Client: The target is an aminotransferase from the Terrabacteria group, possibly just one domain: MRYLRDKAHTLEIMKLHADILAPKFNVVSQWLNRELKSLGIAHWNDPSGGYFVSLYVLPGTAKRVWQLCKQAGVVLTGAGATYPYRNDPTDSNLRIAPSLPPVEELEKAMEVLTTSVKLAALEKLMQE

My starting nanobody, numbered sequentially along the chain, is: EVQLVESGGGLVQAGGSLRLSCVASGIILSKHSIAWYRQPPGNERDWVATIQGGEINYADSVKGRFTVSRDNAKNTLYLQMNSLEPEDTATYYCWDYNKIIWGQGTLVTVSS

The predicted pose of the binder on its target:
């Protein structure tokens, strides 16, 4: 909610920068497509005007993915979670807010995230 | 044993409609997270739509043209495909996220 403190500020951000946000969302899209698209373990849509990507992972693994990312120093919602994980009864949804970190940090975060999604999926399969 | 069996594929002209079915056995379909995926010839499988926890989500490429529905009495998931385009040509698969199982697929060919 920090970047939505008031409507005038939100509108100014939107006006300033399709160009500023596009590279960050392109990084997210490239990593997700390259690493996850065809595996059946995750799905998402690219945002058309939002501030985050809503990533759906295997049911029962979203909290585990978040924990793995946090252990590696990655907080998926940036500085202040915009989507409470406790209100996800299938434990399958994560939010990616790419606008806050620099692109170099975002690249590293996406590597950790996609690896964590795969690892959590493997852990679930091994328990079956 | 758990089985997902797709049907309803075929040849259709651009602008046409088809309804696909995914009949499930060995599970109660309404209690699982289930998706439609498609694999265009020579390409990777792409996500189409998911029904999960009473929520239905669509890939942007099909939103407004495709509709998922479920008949719990028949344990069957449907994909209604309208305004079909040649780019929708693919083998369509039903996928169970909870059991990690694919159906065998049904081929949809959209001719121009």
């Amino acid at each position: 909610m920090r970047y939505l403190r008031d409507k005038a500020h939100t509108l100014e951000i939107m006006k300033l920068h399709a160009d500023i946000l596009a590279p960050k969302f392109n990084v997210v899209s490239q990593w997700l497509n390259r690493e996850l698209k065809s595996l059946g373990i995750a799905h998402w849509n690219d945002p058309s005007g939002g501030y985050f990507v809503s990533l759906y992972v295997l049911p029962g693994t979203a909290k585990r993915v978040w924990q793995l990312c946090k252990q590696a120093g990655v907080v998926l919602t940036g500085a202040g979670a915009t989507y409470p994980y406790r209100n996800d009864p299938t434990d399958s949804n994560l939010r990616i807010a790419p606008s806050l970190p620099p692109v170099e940090e975002l690249e590293k975060a996406m590597e950790v995230l996609t690896t964590s999604v795969k690892l959590a999926a493997l852990e679930k399969l091994m328990q079956e | 044993e758990v089985q997902l069996v797709e049907s309803g594929g075929g040849l259709v002209q651009a602008g046409g409609s088809l309804r696909l079915s995914c009949v499930a056995s060995g599970i109660i379909l309404s209690k699982h997270s289930i998706a439609w995926y498609r694999q265009p010839p020579g390409n990777e499988r792409d996500w189409v739509a998911t029904i999960q926890g009473g929520e239905i989500n669509y890939a942007d490429s099909v939103k407004g043209r495709f509709t998922v529905s479920r008949d719990n009495a028949k344990n069957t998931l449907y994909l209604q495909m309208n305004s079909l385009e040649p780019e929708d040509t693919a083998t369509y698969y039903c996928w169970d996220y909870n059991k990690i199982i694919w159906g065998q697929g049904t081929l949809v060919t959209v001719s121009s």

Consultant: All structures and binding outcomes here are computed predictions, and none comes from an assay.

Client: I'm thinking about Y58D/N98S. The binder's Tyr58, in CDR2, makes a backbone hydrogen bond with target Asn45, and its Asn98, in CDR3, grazes target Pro59, Lys124 and Glu128. Worth it?

Consultant: Probably not; binding is predicted to fall sharply. No reliable pose emerges, and either swap could be responsible. The starting sequence remains the working design.

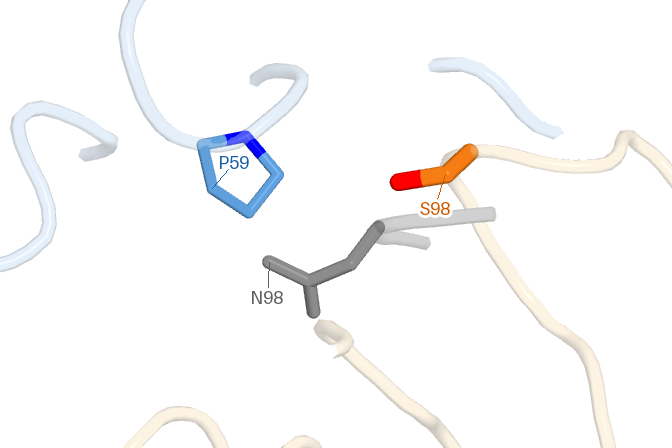
N98S beside target Pro59, with the old side chain gray, the new one orange and target residues blue. Each close-up shows one of several predicted models, with close polar atoms joined by dashes; the text counts only contacts that most of the models share.

Client: Does N57W/W95N retain less affinity than the working design? Asn57 in CDR2 brushes target Tyr56, while Trp95 in CDR3 rests on target Gly40 and hydrogen-bonds to its backbone.

Consultant: Yes, far less is predicted, with no dependable placement. Glycine leaves backbone exposed for a broad ring to cover, which asparagine may fail to do. The added bulk at 57 could also hurt.

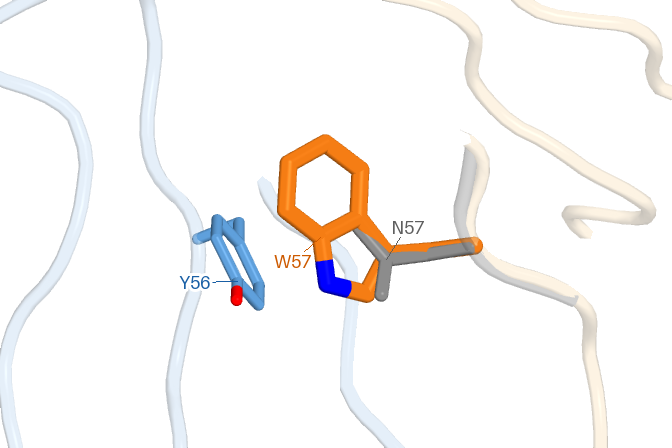
N57W near target Tyr56, with the variant laid onto the earlier pose.

Client: Give me a verdict on S33I/T50N: tighter, looser or the same? Ser33 in CDR1 skims target Pro59, and Thr50 in CDR2 sits against target His43.

Consultant: Much looser, by prediction, and the binder finds no clear position. Both original side chains are small hydroxyl bearers, so their replacements may fit poorly, though I can't separate the effects.

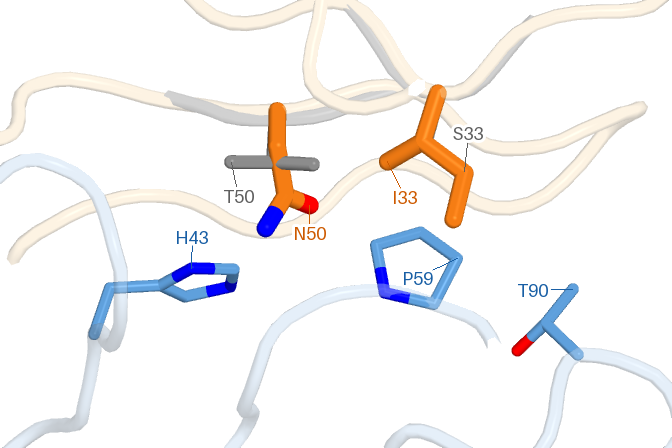
S33I/T50N laid onto the earlier pose, with target His43, Pro59 and Thr90.

Client: Would I regret ordering Q52H/Y97W? Gln52 in CDR2 lies against target Thr90 and hydrogen-bonds to it and Ser92. Tyr97 in CDR3 contacts target His43, Leu58 and Pro59.

Consultant: Probably; modelled binding gets much worse, with no trustworthy pose. Tryptophan may be too large for that spot, or histidine may sit awkwardly where flexible glutamine fits.

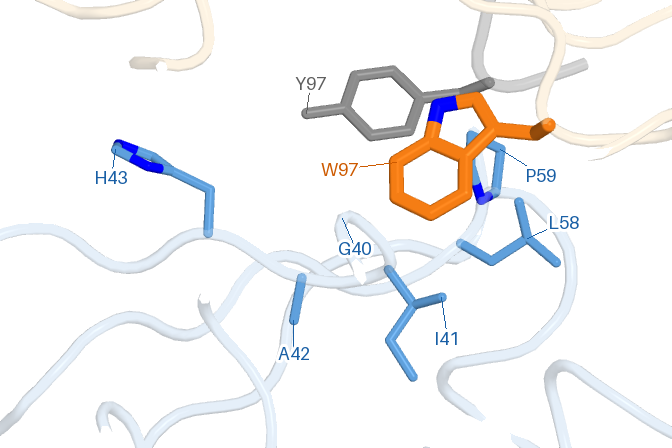
Y97W among target Gly40, Ile41, Ala42, His43, Leu58 and Pro59.

Client: How would H32N/I34M change the interaction? Both positions are in CDR1, and neither keeps steady contact with the target.

Consultant: It is predicted to strengthen it. The new residues make no steady contact either, so the interface doesn't explain the gain. Position 34 usually faces a nanobody's core, where methionine might settle the loop. This becomes the working design.

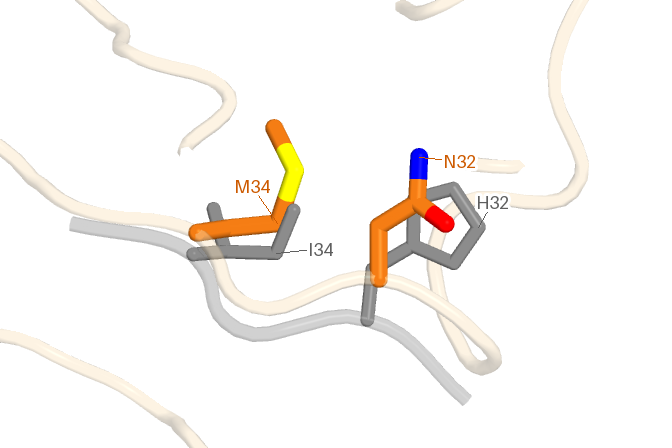
H32N/I34M, with no target residue close enough to draw.

Client: Is I28T/Y97E worth it? Ile28 in CDR1 has no lasting target contact. Tyr97 now hydrogen-bonds to target His43 and leans on target Leu58 and Pro59.

Consultant: Probably, yes. A gain in binding is predicted. Thr28 stays off the target, Glu97 keeps the Leu58 and Pro59 contacts without the His43 bond, and the binder's Ile100 gains contact with target Lys124. Glutamate's carbon stem may supply enough packing while its charged tip stays solvated, but neither swap can take sole credit. Both join the working design.

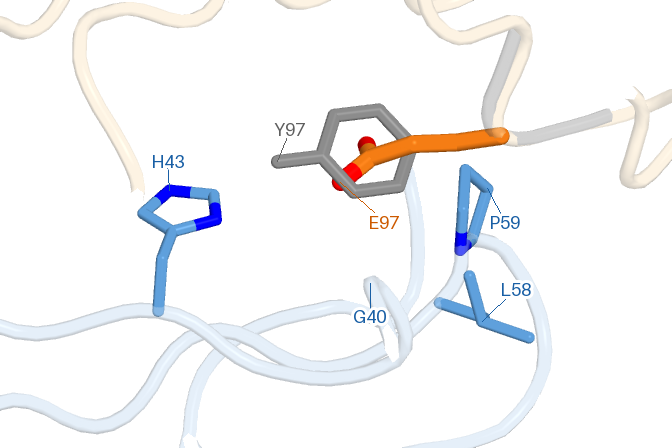
Y97E with target Gly40, His43, Leu58 and Pro59.

Client: Does G54D/E55D hold less affinity than that? Neither Gly54 nor Glu55, both in CDR2, touches the target consistently.

Consultant: No, predicted affinity is about the same. Neither aspartate makes steady contact, which may explain the tolerance, although the binder's Arg45 loses its contact with target Ser38. The swaps aren't kept.

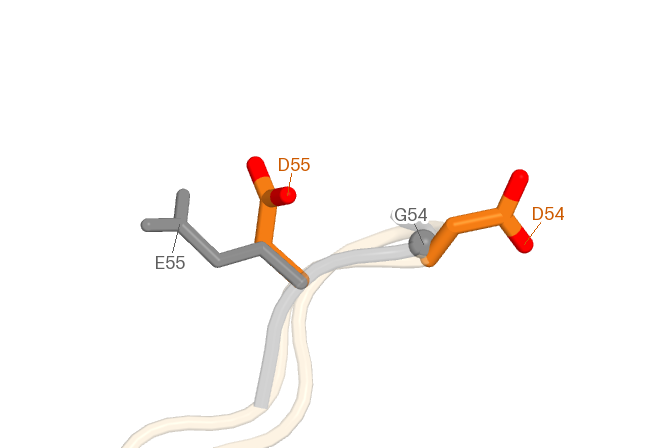
G54D/E55D, with no target residue within drawing range.

Client: Tighter, looser or the same for S33P/Y58M? Ser33 only grazes target Pro59, and Tyr58 has its backbone bond to target Asn45.

Consultant: Far looser in the prediction. Pro33 presses on target Pro59, Met58 preserves the backbone bond, and the binder's Asn98 gains a hydrogen bond to target Lys124, but its Gln52 loses the one to Thr90. Those contacts hardly explain so large a drop; proline may distort CDR1.

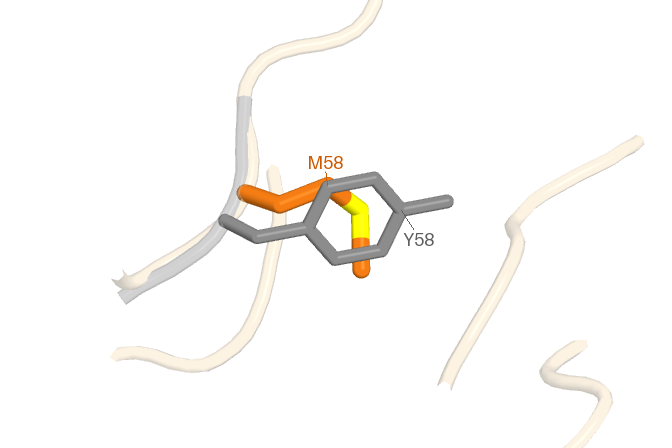
Y58M, with no target residue near enough to show.

Client: Is L29I/N32H an order I'd regret? Leu29 and Asn32 in CDR1 have no steady target contacts, and the second swap restores the original histidine.

Consultant: Not really; computed binding is essentially unchanged, and neither new residue engages the target. That suggests Met34 matters more than Asn32 in the earlier gain, though Ile29 complicates the comparison. The working design stands.

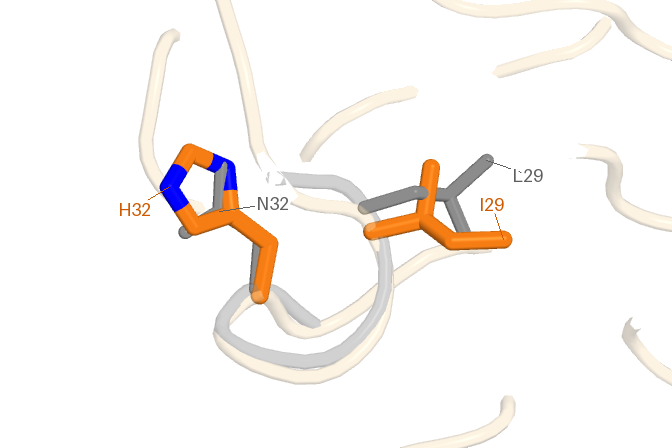
L29I/N32H, with no target residue close enough to appear.

Client: What would E55D/E97M do to the interaction? Glu55 has no regular target contact, while Glu97 lies against target Leu58 and Pro59.

Consultant: It is expected to weaken it greatly, leaving no credible pose. E55D is tolerated alongside G54D, so suspicion falls on Met97. Despite its hydrophobic neighbours on the target, this position may need a polar tip, which tyrosine and glutamate both have.

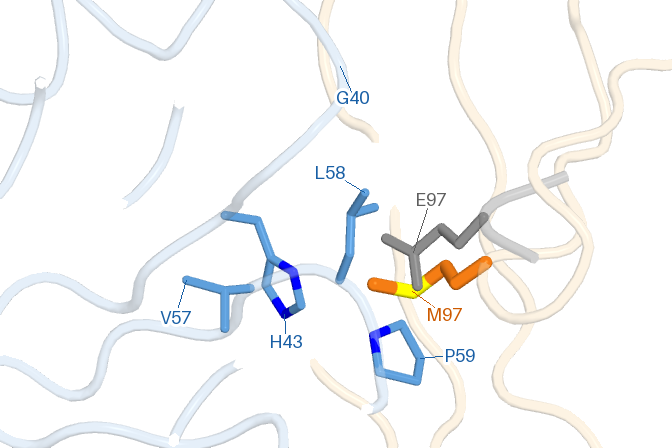
E97M with target Gly40, His43, Val57, Leu58 and Pro59.

Client: I'm considering A59E/N98H. The binder's Ala59, in CDR2, just reaches target Asn45, and Asn98 brushes target Pro59, Lys124 and Glu128. Worth trying?

Consultant: Probably not; a steep fall in binding is predicted, without a settled pose. Both swaps enlarge residues at the edge of the contact, so crowding is plausible, but it could arise at either site.

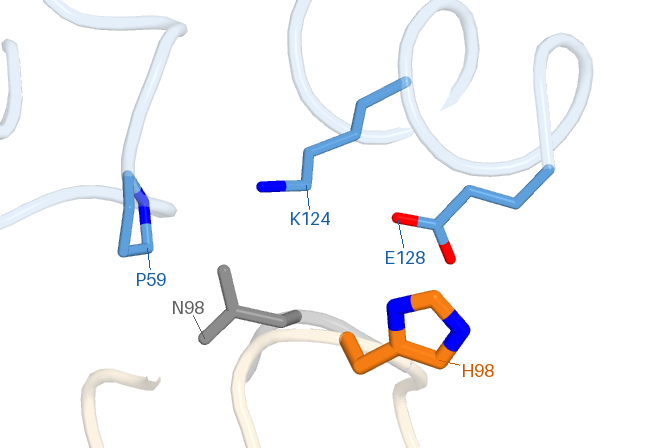
N98H near target Pro59, Lys124 and Glu128.

Client: Does I56T/E97M retain less affinity? Ile56 in CDR2 makes no steady target contact, and Glu97 rests on target Leu58 and Pro59.

Consultant: Yes, much less is predicted, and the complex has no reliable arrangement. Met97 now accompanies a large loss with different partners, strengthening the inference that a purely greasy side chain doesn't suit this spot.

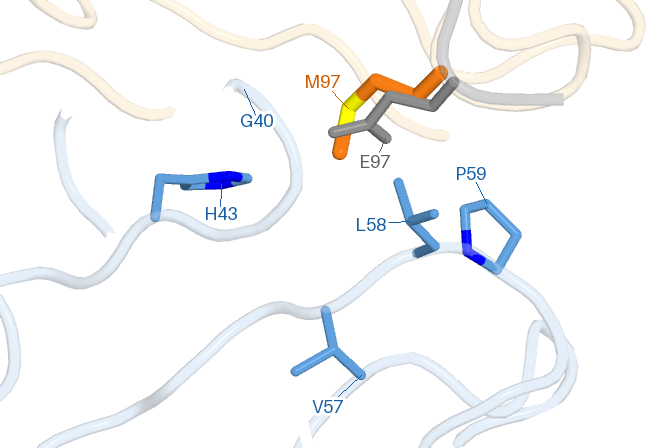
E97M surrounded by target Gly40, His43, Val57, Leu58 and Pro59.

Client: Your verdict on T50I/Y58F? Thr50 sits against target His43, and Tyr58 has the backbone hydrogen bond with target Asn45.

Consultant: Looser by a wide margin, as modelled, with no convincing pose. Each swap removes a hydroxyl, but a backbone bond shouldn't need tyrosine's. I suspect the larger isoleucine beside His43, without being able to isolate it.

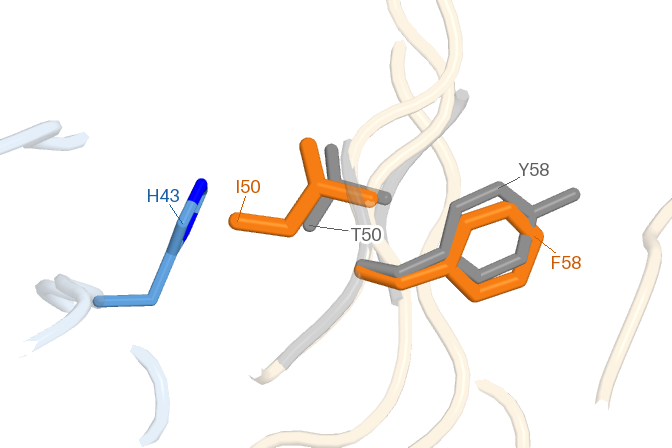
T50I/Y58F laid onto the earlier pose, with target His43.

Client: Would I be sorry to order S33K/Y58T? Ser33 lightly touches target Pro59, and Tyr58 makes its backbone bond to target Asn45.

Consultant: Probably; predicted binding is far worse, and no firm placement emerges. Isoleucine, proline and now lysine at 33 all accompany large losses. That suggests little room beyond serine, though each comes with another swap.

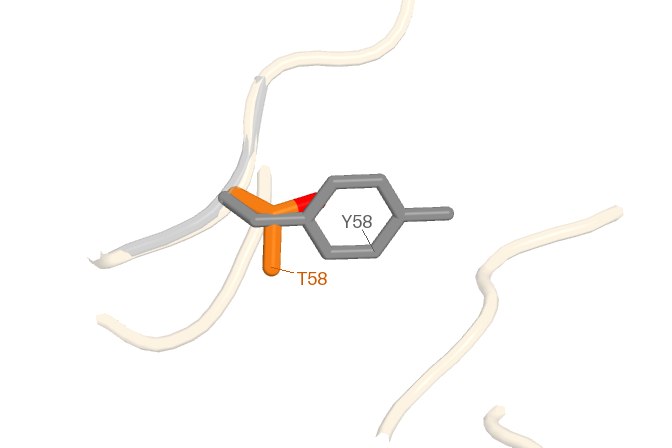
Y58T laid onto the earlier pose, with no target residue close enough to draw.

Client: How would T50L/A59V affect the interaction? Thr50 contacts target His43, and the binder's Ala59 skims target Asn45.

Consultant: It would weaken it severely, according to the prediction, and the pose is uncertain. Polar asparagine and greasy isoleucine and leucine at 50 all appear in much weaker variants, hinting that threonine's compact shape matters. Val59 may contribute too.

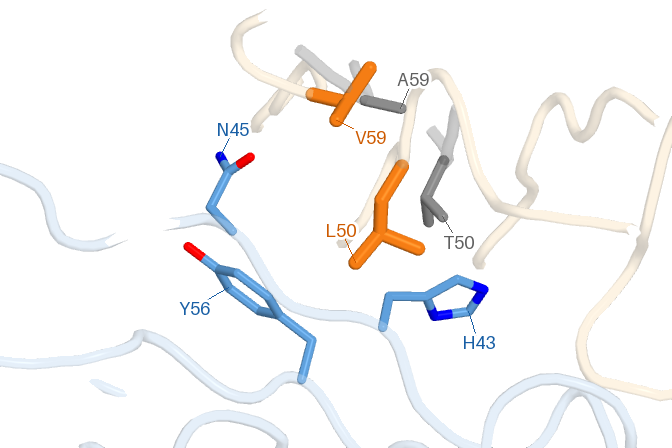
T50L/A59V with target His43, Asn45 and Tyr56.

Client: What about N98F/K99T in CDR3? Asn98 grazes target Pro59, Lys124 and Glu128, and Lys99 just reaches that same Glu128. Worth it?

Consultant: Probably not; binding is predicted to drop heavily, with no dependable pose. Losing lysine may remove an attraction to Glu128. Also, serine, histidine and phenylalanine at 98 all accompany losses, so asparagine's particular shape and polarity may matter more than size alone.

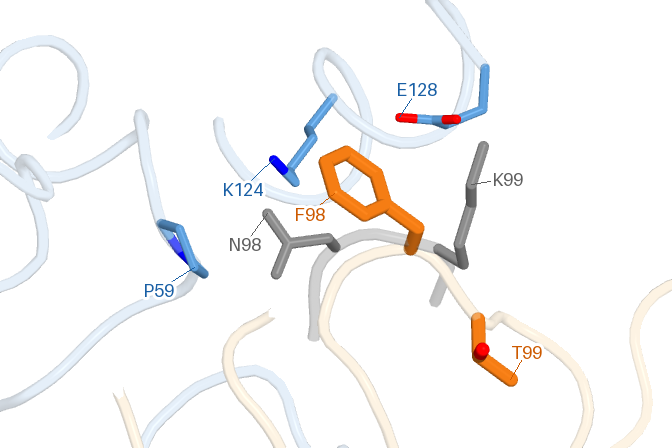
N98F/K99T laid onto the earlier pose, near target Pro59, Lys124 and Glu128.

Client: Does Q52Y/A59R keep less affinity? Gln52 hydrogen-bonds to target Thr90 and Ser92 while resting on Thr90, and Ala59 brushes target Asn45.

Consultant: Yes, less is predicted. Tyr52 still lies against Thr90 but makes neither hydrogen bond, Arg59 only skims Asn45, and the binder's Arg45 loses contact with target Ser38. The missing bonds or the extra bulk could be responsible.

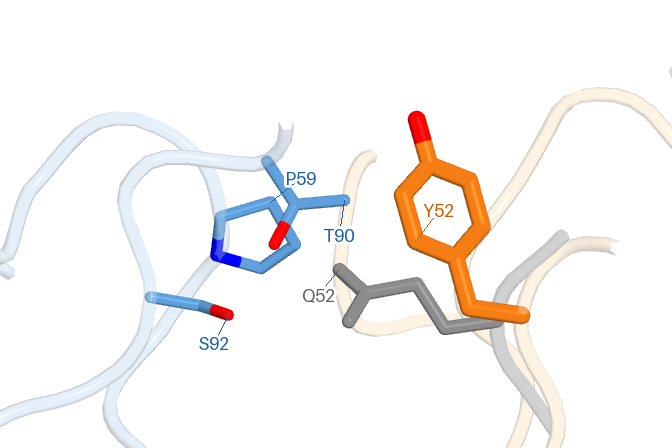
Q52Y beside target Pro59, Thr90 and Ser92.

Client: Tighter, looser or the same with Q52T/Y58D? Gln52 has those bonds to target Thr90 and Ser92, and Tyr58 its backbone bond to target Asn45.

Consultant: About the same, by prediction, so it isn't kept. Thr52 only grazes Thr90, and Asp58 retains the backbone bond. Gln52's hydrogen bonds therefore look dispensable, pointing toward bulk or Arg59 in the previous variant. Asp58's tolerance here also casts suspicion on N98S in the first variant, though the backgrounds differ.

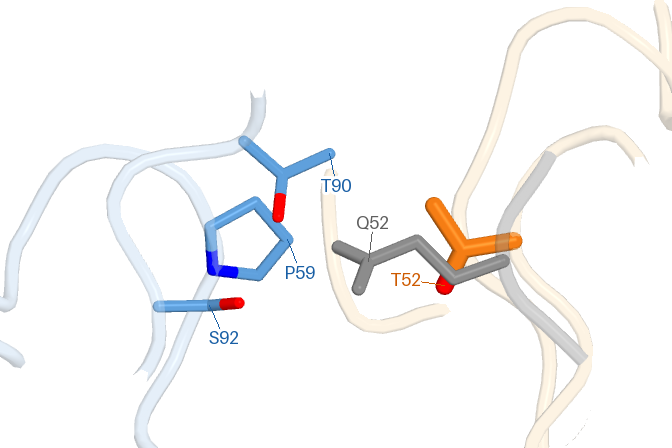
Q52T beside target Pro59, Thr90 and Ser92.

Client: Which design comes out best overall?

Consultant: The working design carrying I28T/H32N/I34M/Y97E, which is predicted to bind far better than the start, with a confidently modelled interface: EVQLVESGGGLVQAGGSLRLSCVASGITLSKNSMAWYRQPPGNERDWVATIQGGEINYADSVKGRFTVSRDNAKNTLYLQMNSLEPEDTATYYCWDENKIIWGQGTLVTVSS

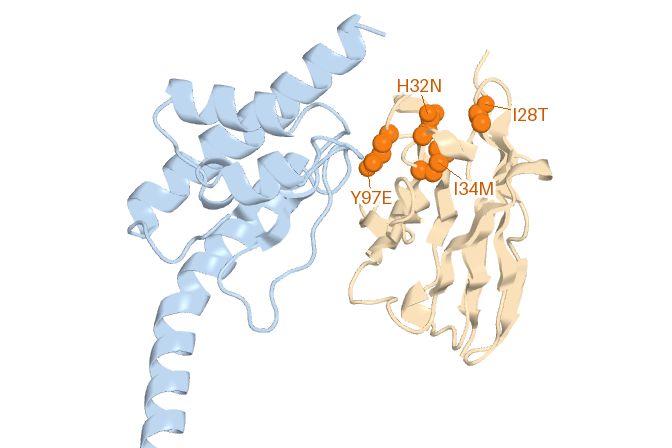
The whole final complex, with the target pale blue, the binder pale orange and the side chains that differ from the start as orange spheres.

Client: So what does this target want from a binder?

Consultant: The predictions favor aromatic cover over a target loop, with the binder's Tyr37, Trp95 and Trp102 on Gly40, and its Trp47 and compact Thr50 on His43. Polar groups flank that patch: the binder's Glu44 hydrogen-bonds to target Ser38, its Asp46 forms a salt bridge with target Lys37, and its Asp60 and the backbone at 58 bond to target Asn45. Many of these residues are framework and never varied here, so their importance is inferred from contacts.

In CDR3, the predictions favor glutamate at 97, which combines packing on target Leu58 and Pro59 with a polar tip, and hydrophobic Ile100 against target Leu58, Lys124 and Leu125. Away from the interface, Thr28 and Met34 are worth keeping, though neither is isolated.

On the binder, avoid methionine or tryptophan at 97, larger residues at 33, 50 and 59, rings at 52, and replacing Trp95 or Asn98. Since every swap comes paired, these are cautions of varying strength, with Met97 the best supported.